Antibody variants against the plant co-chaperone p23-2

The target is isoform 2 of co-chaperone protein p23-2 from rosids, a member of the p23 family of Hsp90 partners. Its site consists mostly of loops, with some helix and a little strand, and mixes tryptophans with many charged side chains.

Target sequence: MSRNPEVLWAQRSDKVYLTVALPDAKDISVKCEPQGLFSFSALGAQGERFEFSLELYGKIMTEYRKNVGLRNIIFSIQKEERSWWTRLLKSEEKPAPYIKVDWNKWCDEDEEVNCKS

Starting antibody Fv: VH: EVQLVQSGAEVKKPGSSVKVSCKASGGFFKDLIISWVRQAPGQGLEWMGAILTILDKTNYAQKFQGRVTITADESTSTAYMELSSLRSEDTAVYYCARAAIWNLDRYYWGQGTLVTVSS VL: NFMLTQPHSVSESPGKTVTISCTRSSGSIRDRPVQWYQQRPGSAPTTVIYENKWRDSGVPDRFSGSIDSSSNSASLTISGLKTEDEADYYCQSLGGSKLTTVFGGGTKLTVL

Predicted complex (target, then binder):
Amino acid sequence: MSRNPEVLWAQRSDKVYLTVALPDAKDISVKCEPQGLFSFSALGAQGERFEFSLELYGKIMTEYRKNVGLRNIIFSIQKEERSWWTRLLKSEEKPAPYIKVDWNKWCDEDEEVNCKS
Amino acid sequence: EVQLVQSGAEVKKPGSSVKVSCKASGGFFKDLIISWVRQAPGQGLEWMGAILTILDKTNYAQKFQGRVTITADESTSTAYMELSSLRSEDTAVYYCARAAIWNLDRYYWGQGTLVTVSS
Amino acid sequence: NFMLTQPHSVSESPGKTVTISCTRSSGSIRDRPVQWYQQRPGSAPTTVIYENKWRDSGVPDRFSGSIDSSSNSASLTISGLKTEDEADYYCQSLGGSKLTTVFGGGTKLTVL
């Protein structure tokens, strides 16, 4: 039986940040499709399976950056078209409880030149 | 579904302040951006400011900077707009409106609060 | 920030079609989704269209929304006009911050 990790998100005009709160992740597998599918799976420190799949608001490039830290994994996903998305997901419904805004990476459009990557 | 209920109409004298409340029910208050919008008689909608409730972060229209204070009380799920140094041209219906942080383009409106400023 | 400009008033006969424009002064109309609100006298605004083109629940399909990049504008179109459509209509979008909202000046629709 798999579980969902906590996922924090933020955006810029050209990219989406997803921070997956999963320490010591192993066997990380990602599927990143142009229509906005981003799927993740990994094993936790005790071998338990973690996974999620998101239908993102807009189209994305299949290239992404991954930074594996001590307690989390940070994905930087390029948007196909520069724009500010009204929400993370294609769906208008409240996201699942494991998906939360990353307030540390929050950046408004008029402040973008001052926001850190 | 989150519903917004505002405090009742008020009559104020010039130079005083008014504080209008906006109680949110039926959802998580911390998930909201609450905006305040006023409408003077025969005029259009005028955005005054907003609060992101989870961070207590505010932004005010330049016209009202220094006179308006928007606050939120999570324990009562209530937002407040206080407008100081009232003048007759502040006579208007004051609305609160909210959007969820996951769907920023969907506004839901309170019923409005008439504030009349007269001597 | 930018401005959204609407005509002050429009009028048309019952059964006909009217279009209310909303022109964005700077930046692209595509940068932020456009909403449309209807307001009758004495009442709070209610959503007609959100995210450029989607009707809110209970809104008749004779209401439609669109955007046009070449004129940098959004449009609310009402076909088959009825006397109950007589109201003020406002376009709206977020500004350069998610905490900033821009309203159009409003358009009074008269159905004669």
């Amino acid at each position: 039986m798999s579980r969902n990790p906590e996922v924090l998100w933020a955006q810029r005009s050209d990219k989406v940040y997803l921070t997956v709160a999963l320490p010591d992740a192993k066997d990380i597998s990602v599927k990143c499709e142009p229509q906005g599918l981003f799927s993740f799976s990994a094993l936790g420190a005790q071998g338990e399976r973690f996974e999620f799949s998101l239908e993102l608001y807009g189209k994305i490039m299949t290239e992404y950056r991954k930074n594996v830290g001590l307690r989390n994994i940070i994905f930087s996903i390029q948007k196909e078209e520069r724009s500010w998305w009204t929400r993370l997901l294609k769906s208008e419904e409240k996201p699942a409880p494991y998906i939360k805004v990353d307030w540390n990476k929050w950046c408004d459009e008029d402040e973008e030149v001052n926001c850190k990557s | 579904e989150v519903q917004l209920v505002q405090s009742g109409a008020e009559v104020k004298k010039p130079g005083s302040s008014v504080k209008v409340s906006c109680k949110a029910s039926g959802g998580f208050f911390k998930d909201l951006i609450i905006s305040w919008v006023r409408q003077a008689p025969g005029q259009g909608l005028e955005w005054m400011g907003a609060i992101l409730t989870i961070l207590d972060k505010t932004n005010y229209a330049q016209k009202f900077q220094g006179r308006v204070t928007i606050t939120a009380d999570e324990s009562t799920s209530t937002a407040y707009m206080e407008l100081s140094s009232l003048r007759s041209e502040d006579t208007a219906v004051y609305y609160c409106a909210r959007a969820a942080i996951w769907n920023l383009d969907r506004y839901y409106w309170g019923q409005g609060t008439l504030v009349t400023v007269s001597s | 920030n930018f401005m959204l400009t609407q005509p002050h008033s429009v009028s048309e006969s019952p059964g006909k079609t009217v279009t209310i424009s909303c022109t964005r002064s700077s930046g692209s109309i595509r940068d932020r989704p456009v909403q449309w609100y209807q307001q009758r006298p004495g009442s709070a605004p209610t959503t007609v269209i959100y995210e450029n083109k989607w009707r809110d629940s209970g809104v008749p399909d004779r209401f439609s929304g669109s955007i046009d990049s070449s004129s940098n504008s959004a449009s609310l179109t009402i076909s088959g006009l009825k006397t109950e459509d007589e109201a003020d209509y406002y376009c709206q979008s977020l500004g350069g911050s998610k905490l900033t909202t821009v309203f159009g000046g409003g358009t009074k629709l008269t159905v004669l």

Every structure and binding effect described here is inferred by computation, and none has been measured. Numbering runs sequentially along each chain rather than following an antibody scheme, and binder residues are marked VH or VL. Each step makes a change to the reference, meaning the best design so far, and is judged against it.

1. Problem: VH Asp105 lies in CDR-H3. What happens when D105G removes its side chain? Solution: The change is predicted to stabilize the complex and enters the reference. The aspartate's hydrogen bond to target Thr86 disappears, as does one from VH Asn103 to target Arg87. In exchange, VH Leu104 packs against target Thr86 and pairs with it backbone to backbone, while VL Arg30 gains a backbone hydrogen bond with target Ser83. Glycine itself hardly touches the target, but it may let the loop settle more closely.

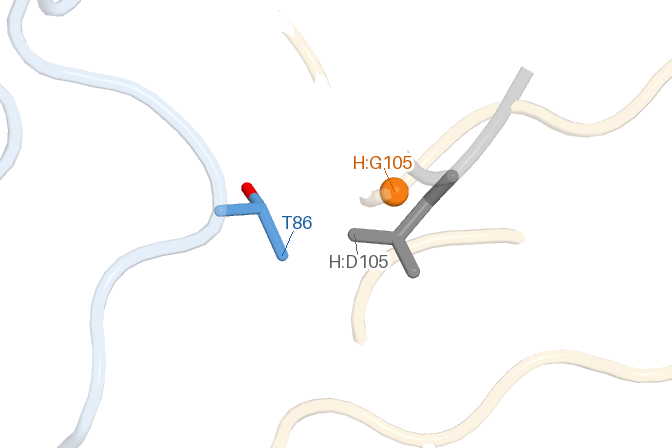
VH D105G beside target Thr86, with the old side chain in gray, the new one in orange and the target in blue. Dashes in these pictures mark polar contacts in a single prediction; the text counts only contacts that most of the models share.

2. Problem: Does VH L104D, which puts a charge next door in CDR-H3, suit the site? Solution: It is expected to reduce affinity, so leucine stays. Aspartate keeps the backbone bond and packing with target Thr86, and VH Asn103 regains its bond to target Arg87. However, VH Ile101 leaves target Val101, and VL Arg30 and Asp31 lose backbone hydrogen bonds with target Ser83. A carboxylate is costly to shield from water, which may make it a poor substitute here.

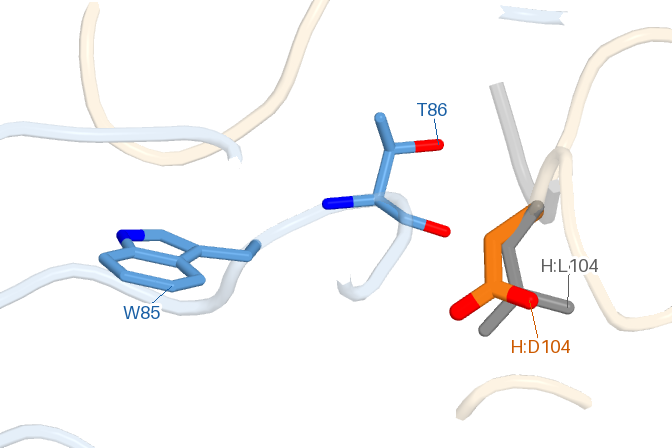
VH L104D with target Trp85 and Thr86.

3. Problem: What does a rigid proline do in CDR-L2, as VL D56P? Solution: Predicted binding is about the same, and the reference stands. Neither residue makes a lasting contact with the target. Elsewhere, VH Ile101 loses its packing on target Val101 at no evident cost.

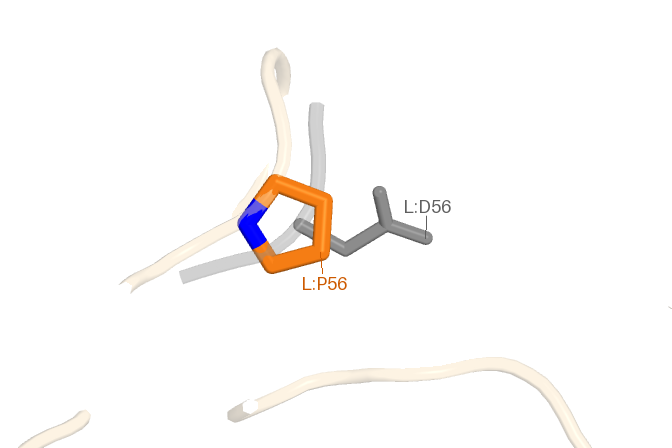
VL D56P, with no target residue near enough to draw.

4. Problem: How does reversing a CDR-L2 charge with VL E51R play out? Solution: It is predicted to destabilize the complex severely and is dropped. The glutamate forms a salt bridge with target Arg87, hydrogen-bonds to target Tyr57 and Thr86, and rests against that tyrosine. The arginine variant yields no reliable bound arrangement, so its contacts cannot be described. A longer, positive side chain probably both breaks this network and repels target Arg87.

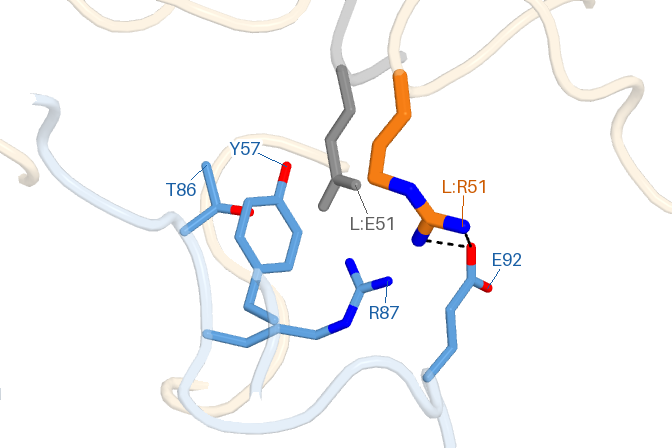
VL E51R with target Tyr57, Thr86, Arg87 and Glu92.

5. Problem: What about a charge reversal in CDR-L1, VL D31R? Solution: Expected affinity hardly moves, and aspartate is retained. Arginine turns a like-charge approach to target Glu109 into a salt bridge and keeps the backbone pairing with target Trp84. But it now sits near the positive target Arg82, and both it and VL Arg30 lack the earlier backbone bonds with target Ser83. The gains and losses plausibly cancel.

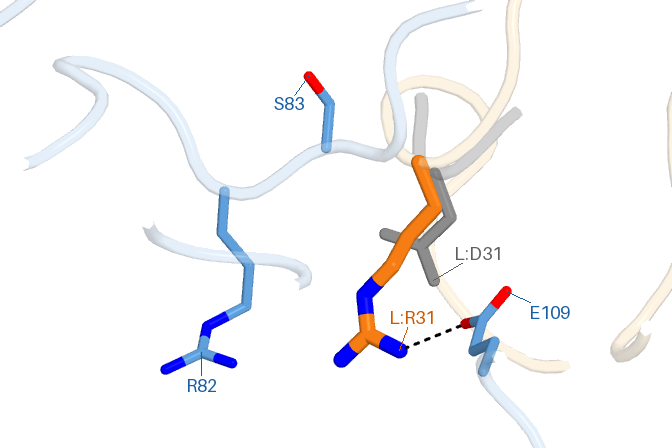
VL D31R with target Arg82, Ser83 and Glu109.

6. Problem: VH Y107R trades an aromatic ring for a positive charge in CDR-H3. What follows? Solution: The change is predicted to improve binding and is carried forward. Neither residue contacts the target steadily, and the only new feature is VL Glu51 lying near the like-charged target Glu92. The contacts do not explain this gain.

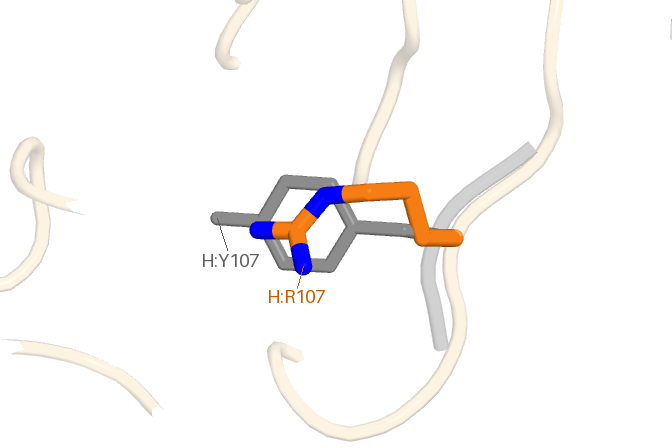
VH Y107R, with no target residue near enough to draw.

7. Problem: What does adding a small side chain to CDR-L3 with VL G96S do? Solution: The complex is predicted to be about as stable as before, so glycine remains. Glycine makes backbone-to-backbone hydrogen bonds with target Glu109 and Asp110. Serine keeps the first and replaces the second with packing, while VL Arg32 stops packing on target Glu109. This looks like a roughly even trade.

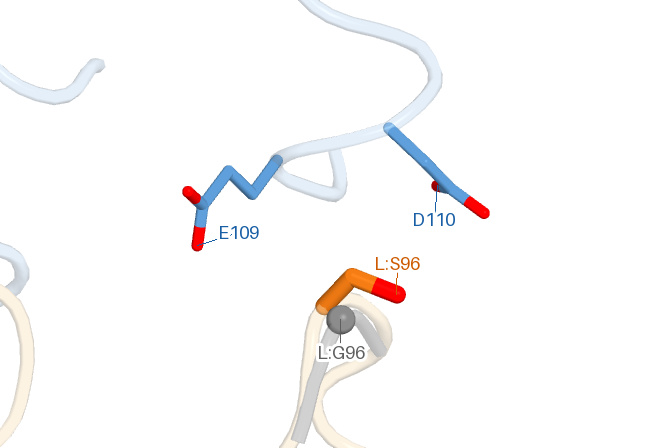
VL G96S with target Glu109 and Asp110.

8. Problem: How does the design respond when VL R32S shortens a CDR-L1 side chain? Solution: Affinity is expected to stay level, and the change is not kept. Arginine lies against target Glu109, whereas serine only grazes it. That packing therefore seems to contribute little in this reference.

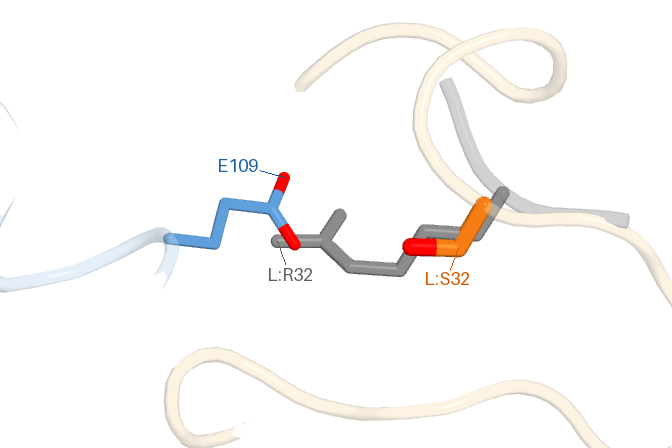
VL R32S with target Glu109.

9. Problem: What does an aromatic ring bring to CDR-H3 in VH L104F? Solution: It is predicted to impair binding, leaving the reference as it is. Phenylalanine preserves leucine's contacts with target Thr86 and also reaches target Trp106, and VH Asn103 gains packing on target Arg87. Yet VL Arg30 loses its salt bridge with target Glu81, and VL Lys98 its hydrogen bond to the backbone of target Cys107. The ring may fit only at the expense of contacts elsewhere.

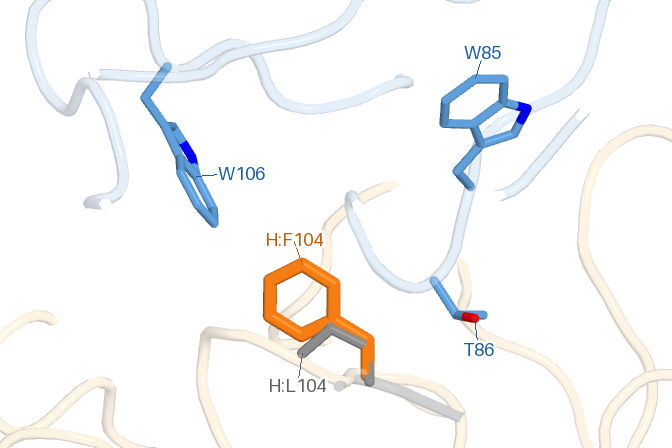
VH L104F with target Trp85, Thr86 and Trp106.

10. Problem: VH K57Y replaces a charge with a ring in CDR-H2. Which does the target prefer? Solution: Tyrosine is expected to enhance affinity and joins the reference. Lysine's salt bridge with target Asp108 gives way to packing on target Trp106, which VH Leu52 and Leu55 now touch as well. VL Ser97 shifts its hydrogen bond from target Asp108 to Asp110, and VL Glu51 no longer lies close to target Glu92. A nonpolar cluster around the tryptophan plausibly outweighs a salt bridge that competes with water.

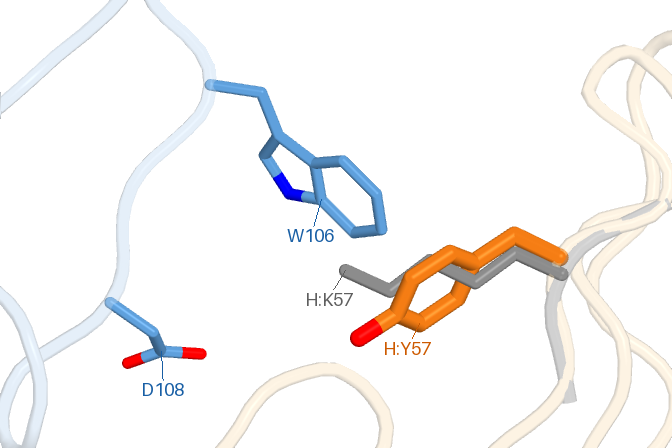
VH K57Y with target Trp106 and Asp108.

11. Problem: What happens when VH G105H puts a side chain back at this CDR-H3 position? Solution: Histidine is expected to reduce affinity sharply, so glycine stays. It packs on target Thr86, which glycine only brushes, and VH Tyr57 gains contacts with target Asp108. But the backbone bonds from VH Leu104 to target Thr86 and from VL Arg30 to target Ser83 vanish, along with VH Trp102's packing on target Glu93. Those backbone bonds are also absent with aspartate here, suggesting that they depend on glycine's small size or flexibility.

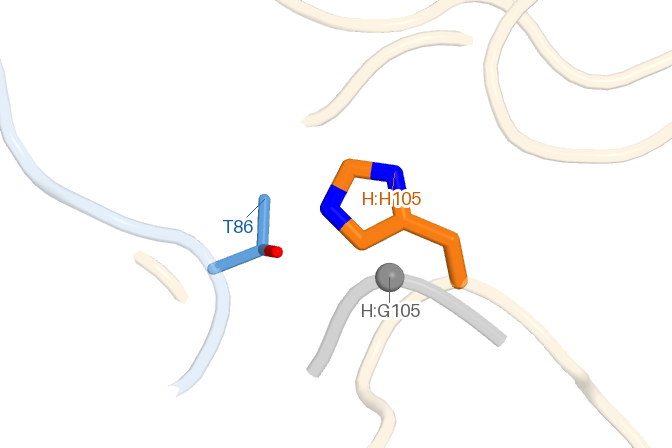
VH G105H with target Thr86.

12. Problem: How does a larger hydrophobic residue fare in CDR-H2, as VH L52W? Solution: It is predicted to destabilize the complex greatly and is set aside. Like leucine, it packs on target Trp103 and Trp106. However, VH Leu55 and Tyr57 both lose target Trp106, and VL Arg32 no longer rests on target Trp84. The bulky indole probably crowds its neighbors out of the cluster.

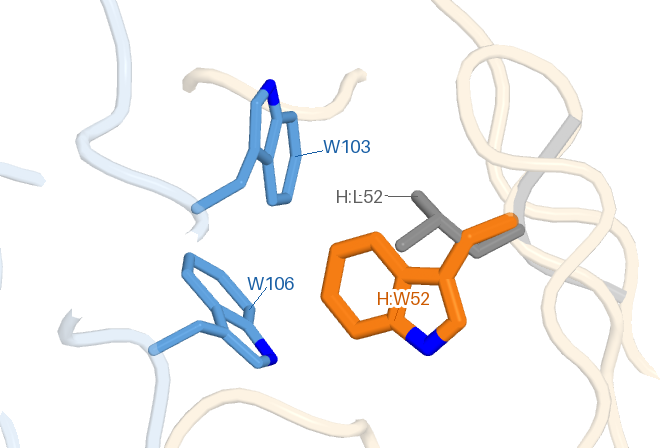
VH L52W with target Trp103 and Trp106.

13. Problem: What comes of exchanging one aromatic residue for another in CDR-H3, VH W102Y? Solution: Binding is predicted to be essentially unchanged, and the reference keeps tryptophan. Both rings lie against target Glu93, Lys94 and Pro95, so either appears broad enough to cover this stretch of loop.

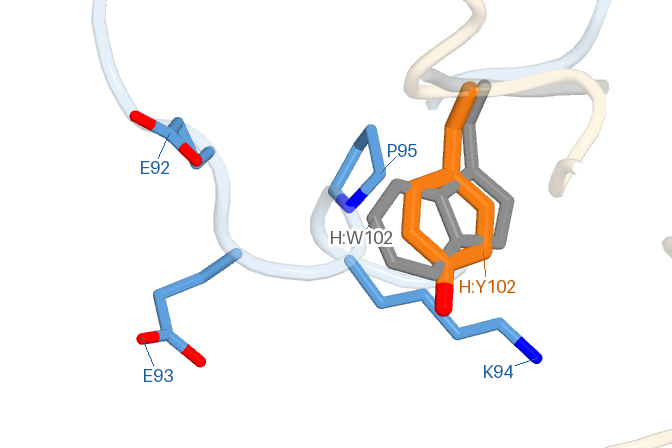
VH W102Y with target Glu92, Glu93, Lys94 and Pro95.

14. Problem: With VH Tyr57 now in the reference, how does VH L104F fare? Solution: Again it is predicted to impair binding, and leucine is kept. The contacts with target Thr86 persist, but this time the ring adds none with target Trp106. VH Leu55 loses its packing on that tryptophan, and VL Lys98 its packing on target Cys107. Taken with the aspartate result, this suggests that the position suits a nonpolar side chain of moderate size.

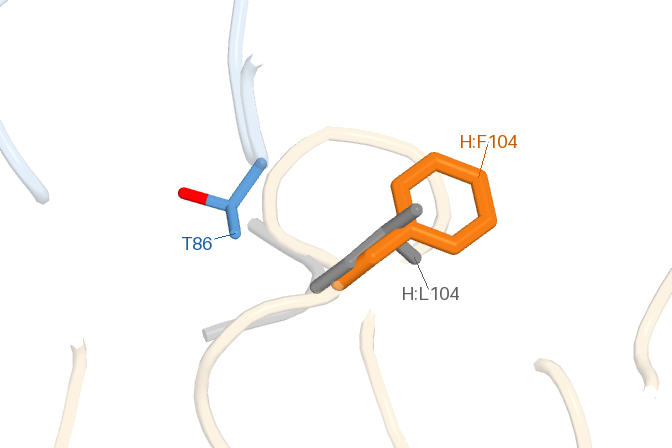
VH L104F with target Thr86.

15. Problem: What is the effect of a branched, nonpolar residue in CDR-L3, VL G95L? Solution: The change is expected to reduce affinity and is not adopted. Glycine skims target Asp108, and leucine extends this only to glancing contacts with target Glu109 and Asp110. VL Gly96 loses its backbone pairing with target Glu109, and VH Leu55 comes off target Trp106, although VL Asp31 escapes the like charge of target Glu109. Leucine offers little to an acidic surface and may distort the loop.

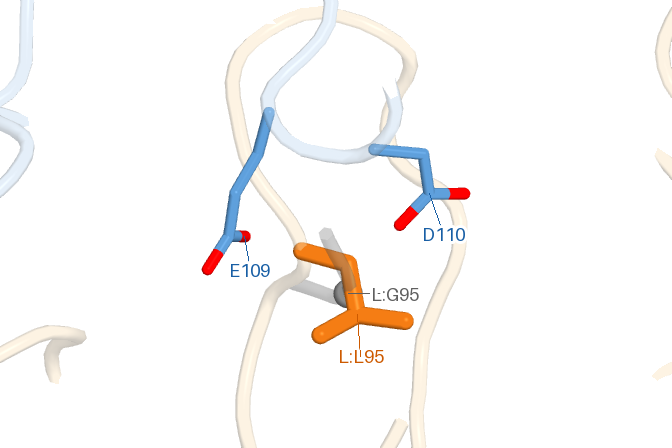
VL G95L with target Glu109 and Asp110.

16. Problem: What does a positive charge do at a framework position, as VL Y50R? Solution: Predicted stability stays much the same, and tyrosine remains. Tyrosine hydrogen-bonds to target Glu92 and packs against it. Arginine forms a salt bridge there instead but also approaches target Arg87, so repulsion may offset the attraction.

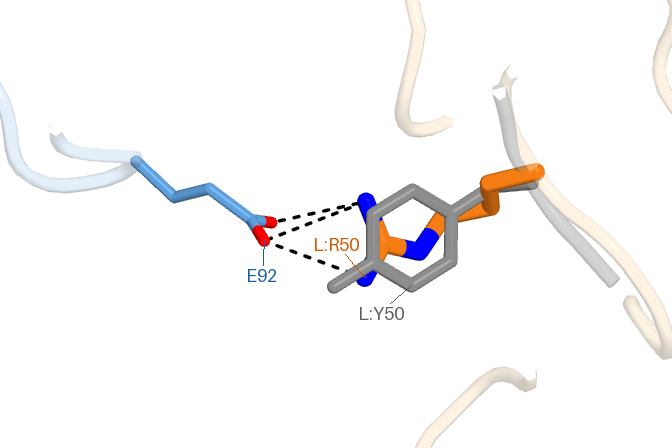
VL Y50R with target Glu92.

The best design of the series carries VH D105G, Y107R and K57Y, which together are predicted to improve binding greatly over the start. Its interface is modelled with confidence.

Final sequence: VH: EVQLVQSGAEVKKPGSSVKVSCKASGGFFKDLIISWVRQAPGQGLEWMGAILTILDYTNYAQKFQGRVTITADESTSTAYMELSSLRSEDTAVYYCARAAIWNLGRRYWGQGTLVTVSS VL: NFMLTQPHSVSESPGKTVTISCTRSSGSIRDRPVQWYQQRPGSAPTTVIYENKWRDSGVPDRFSGSIDSSSNSASLTISGLKTEDEADYYCQSLGGSKLTTVFGGGTKLTVL

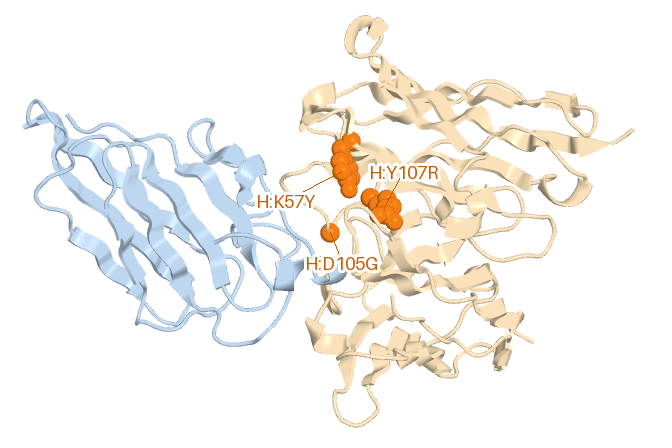
The whole final complex, with the target in pale blue, the binder in pale orange and the side chains that differ from the start as orange spheres.

Against this target, the predictions favor a fitted hydrophobic cover for its Trp103 and Trp106. VH Leu52 and Leu55 touch both, VH Ile54 and Ile101 meet the former, and VH Tyr57 joins VL Lys98 and Leu99 on the latter. Tyrosine is preferred to lysine at VH 57. On the target loop from Glu93 to Pro95, either tryptophan or tyrosine serves at VH 102.

They also favor close backbone pairing. Leucine at VH 104 with glycine at VH 105 suits target Thr86, and glycine at VL 95 with a small residue at VL 96 suits the target's acidic stretch from Asp108 to Asp110. Among the charges tested, VL Glu51 facing target Arg87 matters most. VH Asp31 and Arg106 form salt bridges with target Lys94 and Glu92, respectively, but are never varied, and arginine is favored at VH 107 without a steady contact.

The predictions argue against a positive charge at VL 51, extra bulk at VH 52, VH 105 or VL 95, and an acidic or aromatic residue at VH 104. They give no advantage to a new salt bridge that also brings like charges together, as at VL 31 and VL 50.